Substitutions in a minibinder against UPF0102 protein H0V09_08110

The target is the bacterial UPF0102 protein H0V09_08110.

Target sequence: MTPDGLCHGARELGNDGESAAALYLESRGFRIAARNLRIGRTEVDLVARKRGTLVFCEVKTRRSARLGLPELAVNARKQQRLLRAAAAYLARHPPAGEVRFDVISVVEDDRGHLRVRHIEGAFRPW

Starting binder: MSRRQKLKLFLMKELLKVPGFEEKLKKNHPELYEKVMKLMKNPDKEIKKVYEEFAKAYRKLMQ

A model of the two together, with the target as the first chain:
Amino acid sequence: MTPDGLCHGARELGNDGESAAALYLESRGFRIAARNLRIGRTEVDLVARKRGTLVFCEVKTRRSARLGLPELAVNARKQQRLLRAAAAYLARHPPAGEVRFDVISVVEDDRGHLRVRHIEGAFRPW
Amino acid sequence: MSRRQKLKLFLMKELLKVPGFEEKLKKNHPELYEKVMKLMKNPDKEIKKVYEEFAKAYRKLMQ
């Protein structure tokens, strides 16, 4: 955790999970280009960049998987909203290379530790 | 068609769905609008060039 690791506030469990996802991406060599990016009626959880690859990330956060693993699929309506938001972002920030849509699952275990699962290329409509 | 061309075609399709944009594009850039509609029906290698013009128009019209 950096000296400003209190970043983004811990108002909700989602914020904690988003911070964990951002740290995970940074540990994998990504730079976070945007957080909670609002475009129209859609909010993109994270936008990250690595060597010209631009990734739009949906972060799914759960405490204790009592009934099973968190749903990793993004439903069709949410996919369309994310894709439209990405299109608007890309019109203003031309990609140097690949564009990808990822899901990052963050689950808090019984010991309070966050476990991260990263699904690269979770969907591609083209 | 390449993955990058498929992406650009898809992005143009999605931007046309943004409220108000298609109408503004037709009004302010009718020739570009025709190029885009032609590409939607028959994609070809001009996708990159047309997309660049399209994205520029989006930025100007949807500030």
């Amino acid at each position: 955790m950096t000296p400003d690791g209190l970043c983004h506030g811990a108002r909700e469990l989602g914020n904690d999970g988003e911070s964990a996802a951002a740290l995970y991406l940074e540990s994998r060599g990504f730079r976070i280009a945007a957080r909670n990016l609002r475009i129209g009626r859609t909010e993109v959880d994270l936008v990250a960049r690595k060597r010209g690859t631009l990734v739009f990330c949906e972060v799914k956060t759960r405490r204790s998987a009592r009934l099973g693993l968190p749903e990793l699929a993004v439903n069709a309506r949410k996919q369309q909203r994310l894709l439209r938001a990405a299109a608007a972002y890309l019109a203003r920030h031309p990609p140097a290379g690949e564009v990808r849509f990822d899901v990052i699952s963050v689950v808090e275990d019984d010991r309070g530790h966050l476990r991260v699962r990263h699904i690269e290329g979770a969907f591609r409509p083209w | 068609m390449s993955r990058r061309q498929k992406l650009k075609l898809f992005l143009m399709k999605e931007l046309l769905k943004v409220p108000g944009f298609e109408e503004k594009l037709k009004k302010n850039h009718p020739e570009l609008y025709e190029k885009v509609m032609k590409l939607m029906k028959n994609p070809d290698k001009e996708i990159k060039k047309v997309y660049e013009e399209f994205a520029k128009a989006y930025r100007k019209l949807m500030q």

All structures and binding effects described here are predicted by computation, not measured in a laboratory.

The first step is R4K+L7I, under which the binder's predicted affinity moves downward. In the starting design, R4 and L7 sit in the first helix, R4 against target G97 and L7 against target V99 and W126. Both substitutions keep the chemical class, yet the variant cannot be placed reliably on the target, and the pairing hides which is responsible.

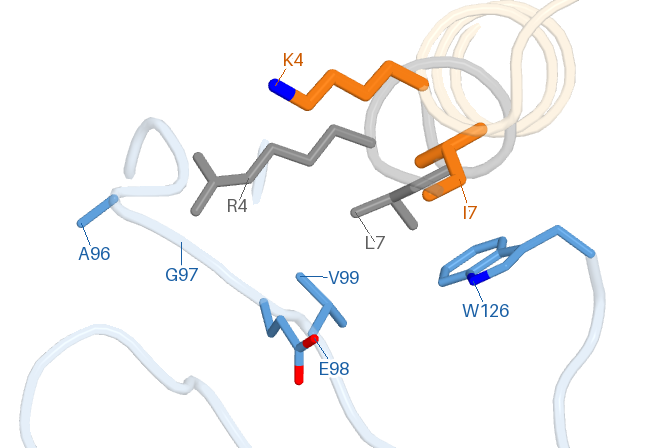
R4K+L7I near target G97, V99 and W126, with old side chains gray, new ones orange and target residues blue. Here and below, any dashes link polar atoms that lie close in one sampled model; the text follows the consensus of the predictions, so the two can differ.

Upon E14H, the complex is predicted to form about as readily. Binder E14, further along the first helix, makes a salt bridge with target R84. Histidine instead hydrogen-bonds to target Q80 and rests on L83. The new contacts seem to offset the lost charge pair, and the starting design stays.

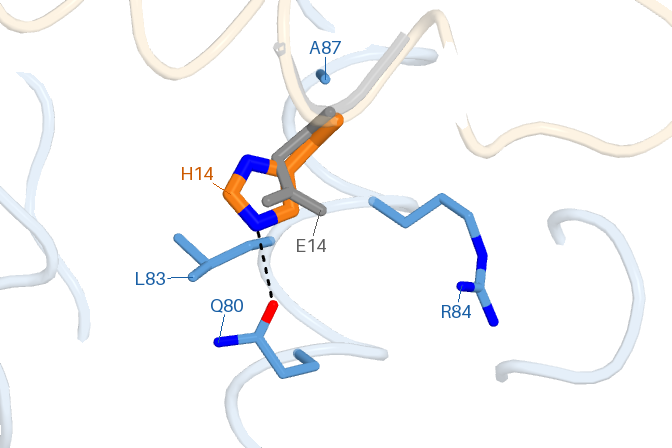
E14H with target Q80, L83 and R84.

With A55D, the binder is expected to hold the target more loosely. A55, in the binder's fourth helix, lies against target A91, and the variant has no dependable pose. Aspartate probably suits this nonpolar contact poorly, since it is larger and its charge is costly to take out of water.

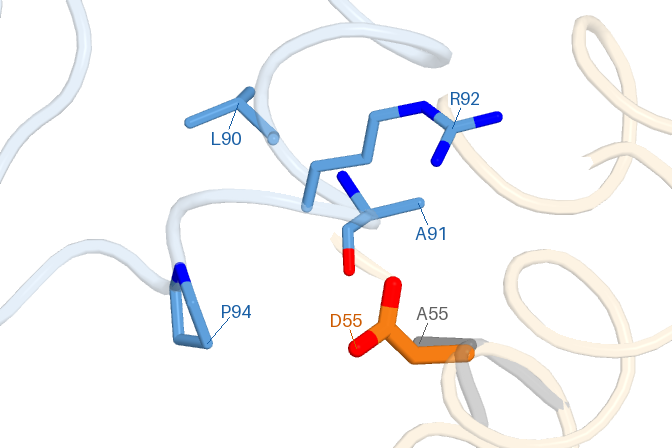
A55D laid onto the earlier design's pose, near target L90, A91 and R92.

If L11A+Y51E goes ahead, the best design so far remains the better predicted binder. Binder L11 packs against target A87 and L90, while Y51, in the fourth helix, only grazes target L90 and A91. No convincing pose emerges. Shrinking the leucine or adding a charge beside this hydrophobic patch could each explain the loss.

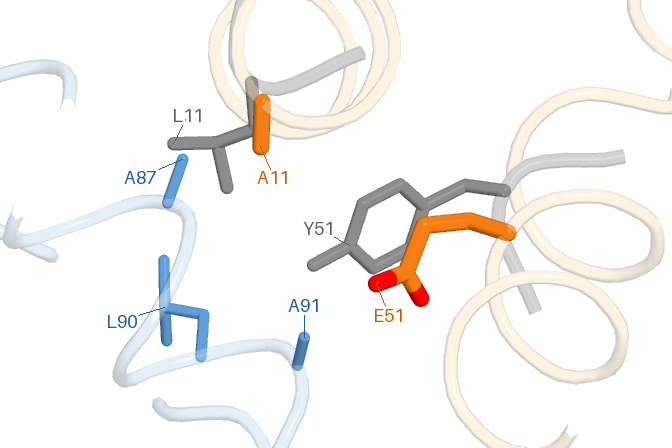
L11A+Y51E with target A87, L90 and A91.

Under L7I alone, computed affinity falls. The leucine's fit against target V99 and W126 gives way to an uncertain placement, so this substitution is enough to do harm without R4K. Isoleucine has the same volume but branches next to the backbone, which suggests that shape matters here.

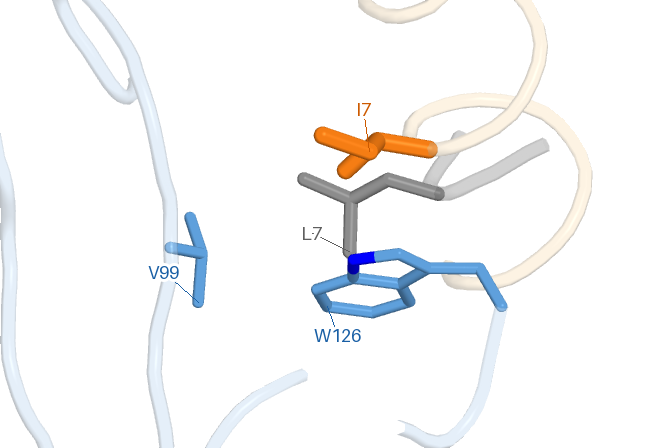
L7I beside target V99 and W126.

Upon K6R, the modelled complex forms about as readily as before. Lysine and arginine at this first-helix position both lie against target W126. Each offers the indole ring a long, positively charged side chain, so little seems to change.

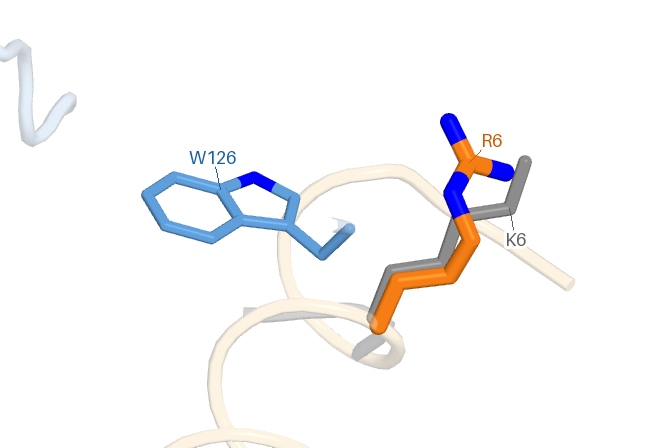
K6R beside target W126.

Once K17V+M62L is introduced, the binder is predicted to bind much as before. Binder K17 leans on target R84, and the backbone of M62, near the binder's end, hydrogen-bonds to target R92. Their replacements only brush those arginines. Binder R4 gains a salt bridge with target E98, while binder L15 loses contact with target A88. The changes may cancel, and the starting design is still kept.

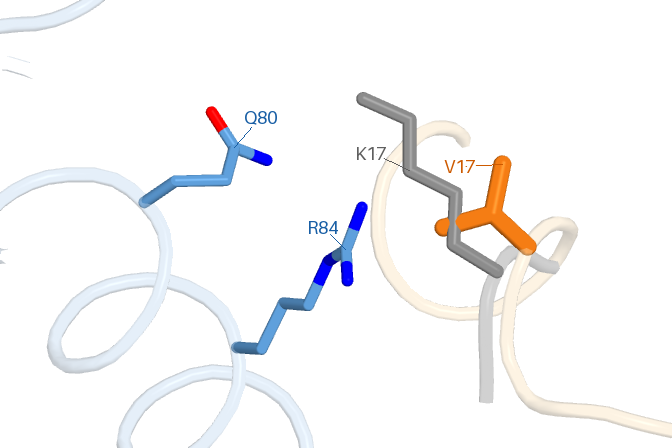
K17V with target Q80 and R84.

With V18Y, the best design so far is outperformed in the prediction. Binder V18, in the loop after the first helix, touches only target R84. Tyrosine keeps that contact, extends to A88 and hydrogen-bonds to the R84 backbone. A broad ring with a polar tip appears to use surface that valine cannot reach. V18Y is carried forward.

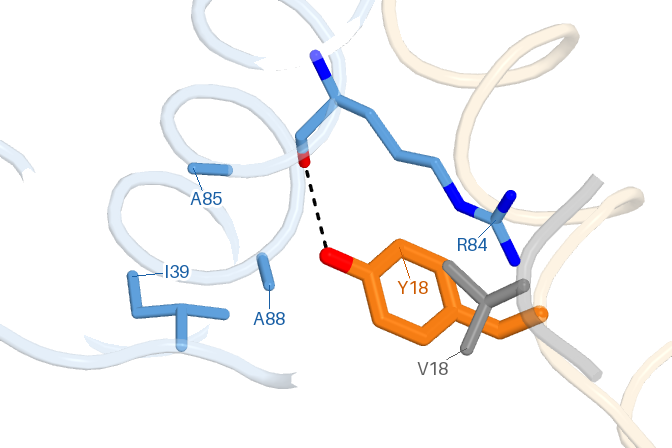
V18Y among target I39, R84, A85 and A88.

Under L11H+M62Q, predicted affinity drops sharply. The variant has no trustworthy pose, leaving neither the packing of binder L11 on target A87 and L90 nor the bond from binder M62 to target R92 assured. A polar ring in a hydrophobic patch is the likelier culprit, though the substitutions are not separated.

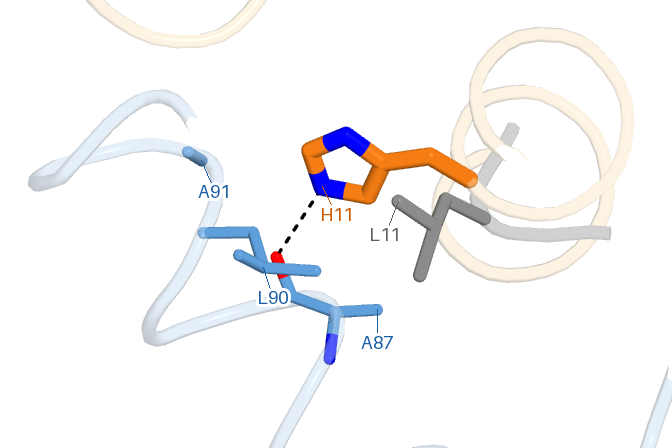
L11H near target A87, L90 and A91.

Upon F10V, the complex is predicted to form far more readily. In the best design so far, F10 in the first helix meets target L83 and P125, whereas valine meets L83 and W126. Binder E14 also gains a hydrogen bond to target Q80 and contact with L83. Removing the bulky ring may let the helix seat more comfortably. F10V is kept alongside V18Y.

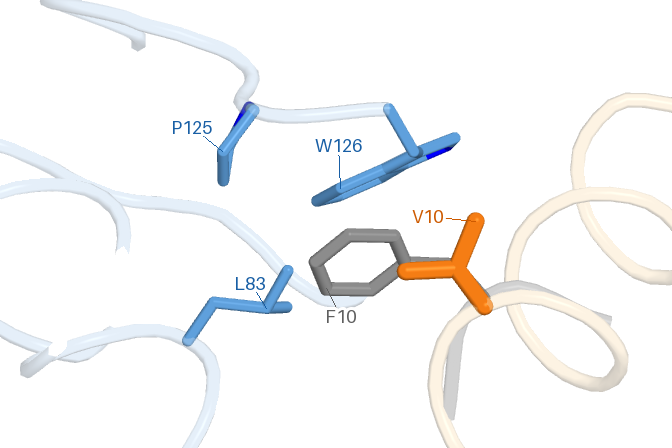
F10V with target L83, P125 and W126.

With Y18I, the binder is expected to grip more loosely. Binder Y18 now spans target I39, R84 and A88 and bonds to the R84 backbone, but isoleucine retains only the R84 packing. Binder E14 regains its salt bridge with that arginine, while binder K17 comes close to its like charge. As with valine, a branched aliphatic side chain seems to lack tyrosine's reach and hydroxyl, so Y18 stays.

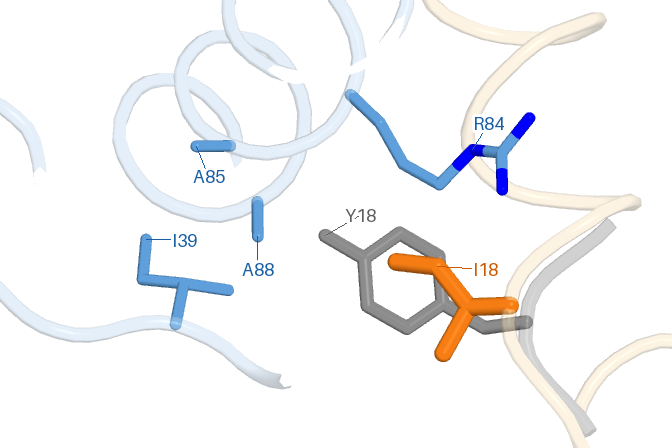
Y18I among target I39, R84, A85 and A88.

If L7Q+E14H goes ahead, the variant is predicted to outperform the best design so far. Binder Q7 keeps the leucine's contact with target W126 but gives up V99. Binder H14 keeps target L83 and trades the Q80 hydrogen bond for packing on R84. Elsewhere, binder R3 forms a salt bridge with target E98, binder L11 reaches W126, and binder V10 leaves L83. The gain may come from this resettling of the helix, but neither substitution is tested alone in this background. Both are carried forward.

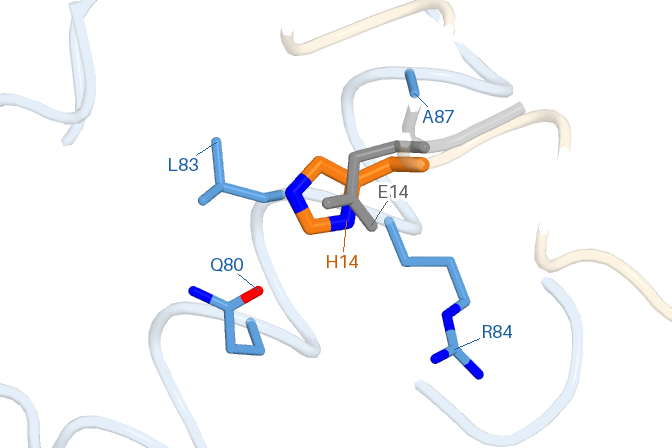
E14H alongside target Q80, L83, R84 and A87.

Under V10I, computed affinity hardly moves. Either binder residue rests on target W126, although the salt bridge between binder R3 and target E98 disappears. The site apparently has room for one more carbon without rewarding it, and V10 is retained.

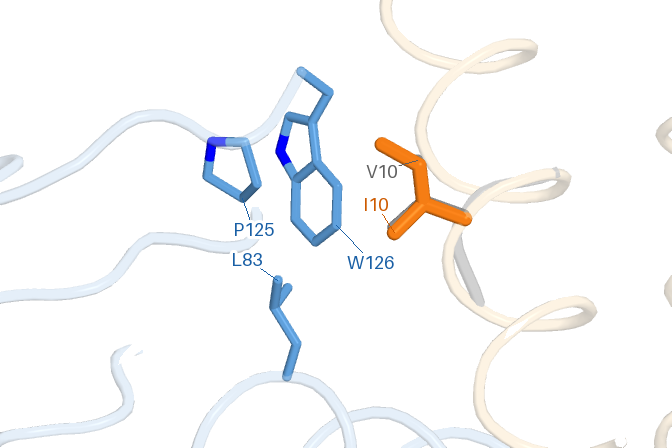
V10I near target L83, P125 and W126.

Upon R4H+L15M, the modelled complex forms far less readily. Binder R4 only skims the target loop from A96 to E98, whereas L15, in the first helix, sits on target A87 and A88. The variant finds no reliable pose. Replacing a well-seated leucine with a more flexible methionine is a plausible cause, but R4H may contribute.

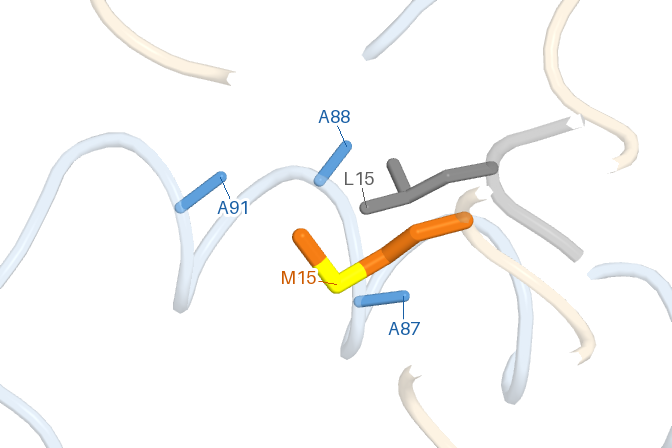
L15M with target A87, A88 and A91.

Once H14E+V50I is introduced, the binder is predicted to bind about as before. Glutamate restores the hydrogen bond to target Q80 and keeps L83 while dropping the R84 packing, and binder V10 touches L83 again. Binder position 50, in the fourth helix, makes no lasting target contact with either residue. Glutamate and histidine again look interchangeable at position 14, which hints that L7Q mattered more in the earlier pair. Neither substitution is kept.

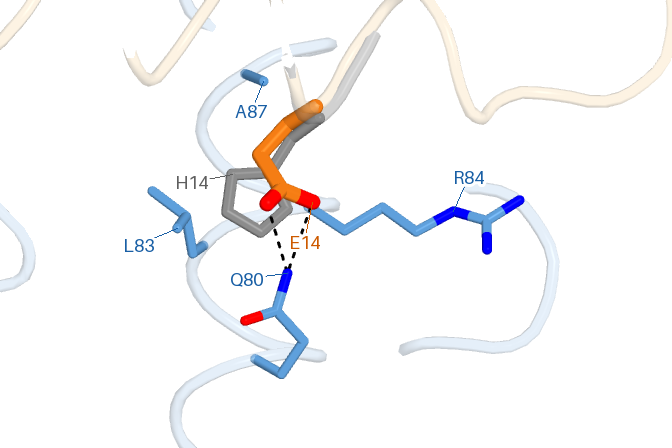
H14E with target Q80, L83, R84 and A87.

If L15Y goes ahead, the best design so far is by a wide margin the better predicted binder. Binder L15 fits against target A87 and A88, but with tyrosine the binder cannot be positioned with any certainty. These alanines let the two helices approach closely, probably leaving too little room for a large ring.

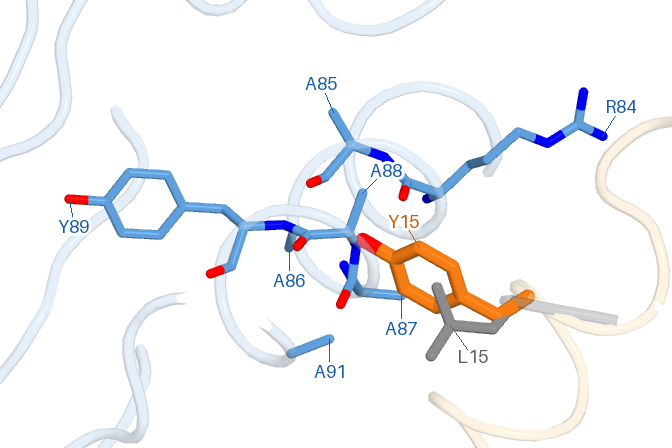
L15Y laid onto the earlier design's pose, near target R84, A87, A88 and A91.

Under Q7R+L15A, predicted affinity falls steeply. Binder R7 keeps the glutamine's contact with target W126 and adds V99 and a hydrogen bond to the G97 backbone. Binder A15, however, scarcely reaches target A87 and loses A88. The pose shifts, and binder Y18 loses its hydrogen bond and its packing on target R84 and A88. The missing leucine may undermine this end of the helix, or the arginine may pull it out of place.

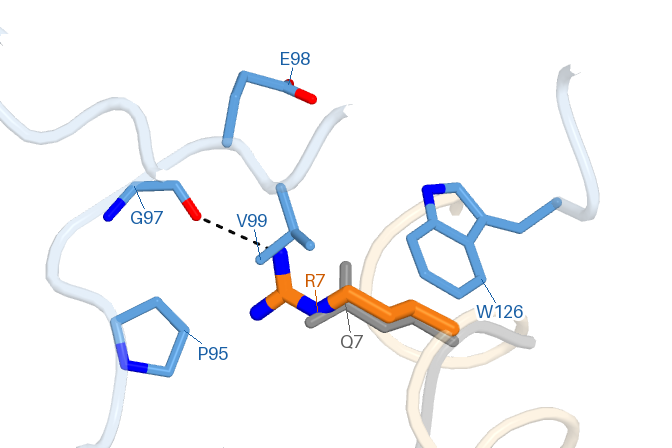
Q7R near target G97, V99 and W126.

Upon L11F, the complex is predicted to form less readily. Phenylalanine keeps the binder leucine's contacts with target A87, L90 and W126 and adds A86, so the contacts alone do not explain the decline. The rigid ring may simply fit less well, and L11 stays.

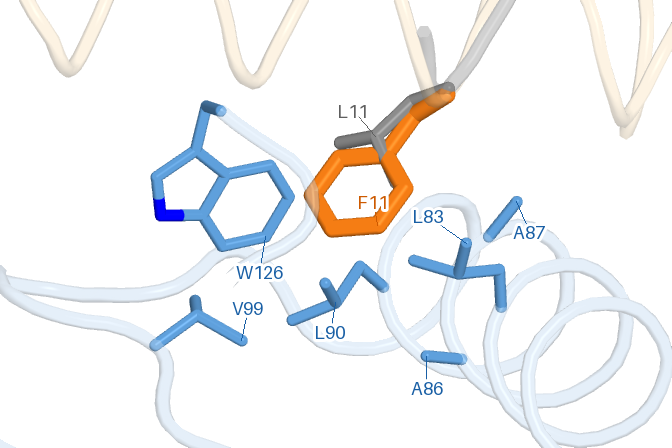
L11F among target A86, A87, L90 and W126.

The best design overall carries L7Q+F10V+E14H+V18Y. It is predicted to bind far better than the starting design, with a confidently modelled interface.

Final binder: MSRRQKQKLVLMKHLLKYPGFEEKLKKNHPELYEKVMKLMKNPDKEIKKVYEEFAKAYRKLMQ

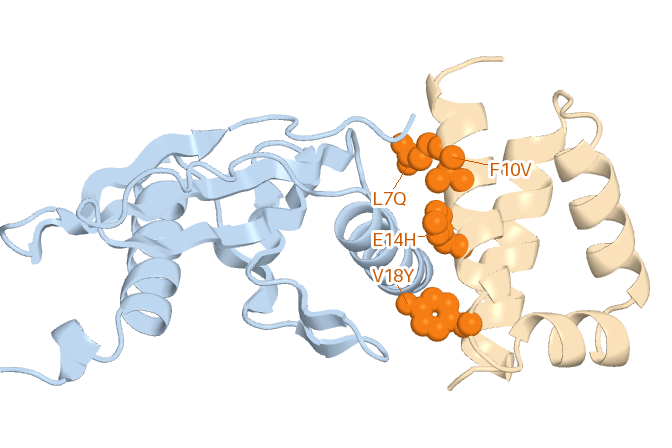
The whole final complex, with the target pale blue, the binder pale orange and side chains that differ from the start as orange spheres.

The predictions favor a binder that covers the target's helical face from L83 to R92 with closely fitted side chains. Leucine is preferred at binder position 11, against target A87, L90 and W126, and at position 15, against target A87 and A88. Every variant replacing either fares worse, though only L11F and L15Y test them alone. The binder's fourth helix meets target A91 through A55, where alanine is favored over aspartate. Binder Y58, R59 and M62 complete that side around target A88, A91 and R92, although Y58 and R59 are never varied.

At binder position 18, the predictions favor tyrosine, which spreads over target I39, R84 and A88 and bonds to the backbone. Beside target W126, they favor valine or isoleucine at binder position 10, accept glutamine at 7, and allow lysine or arginine at 6. Binder position 14 takes either histidine or glutamate. The things to avoid, by these predictions, are aromatic bulk at binder positions 10, 11 and 15, isoleucine at 7, a short branched side chain at 18, and a negative charge at 55.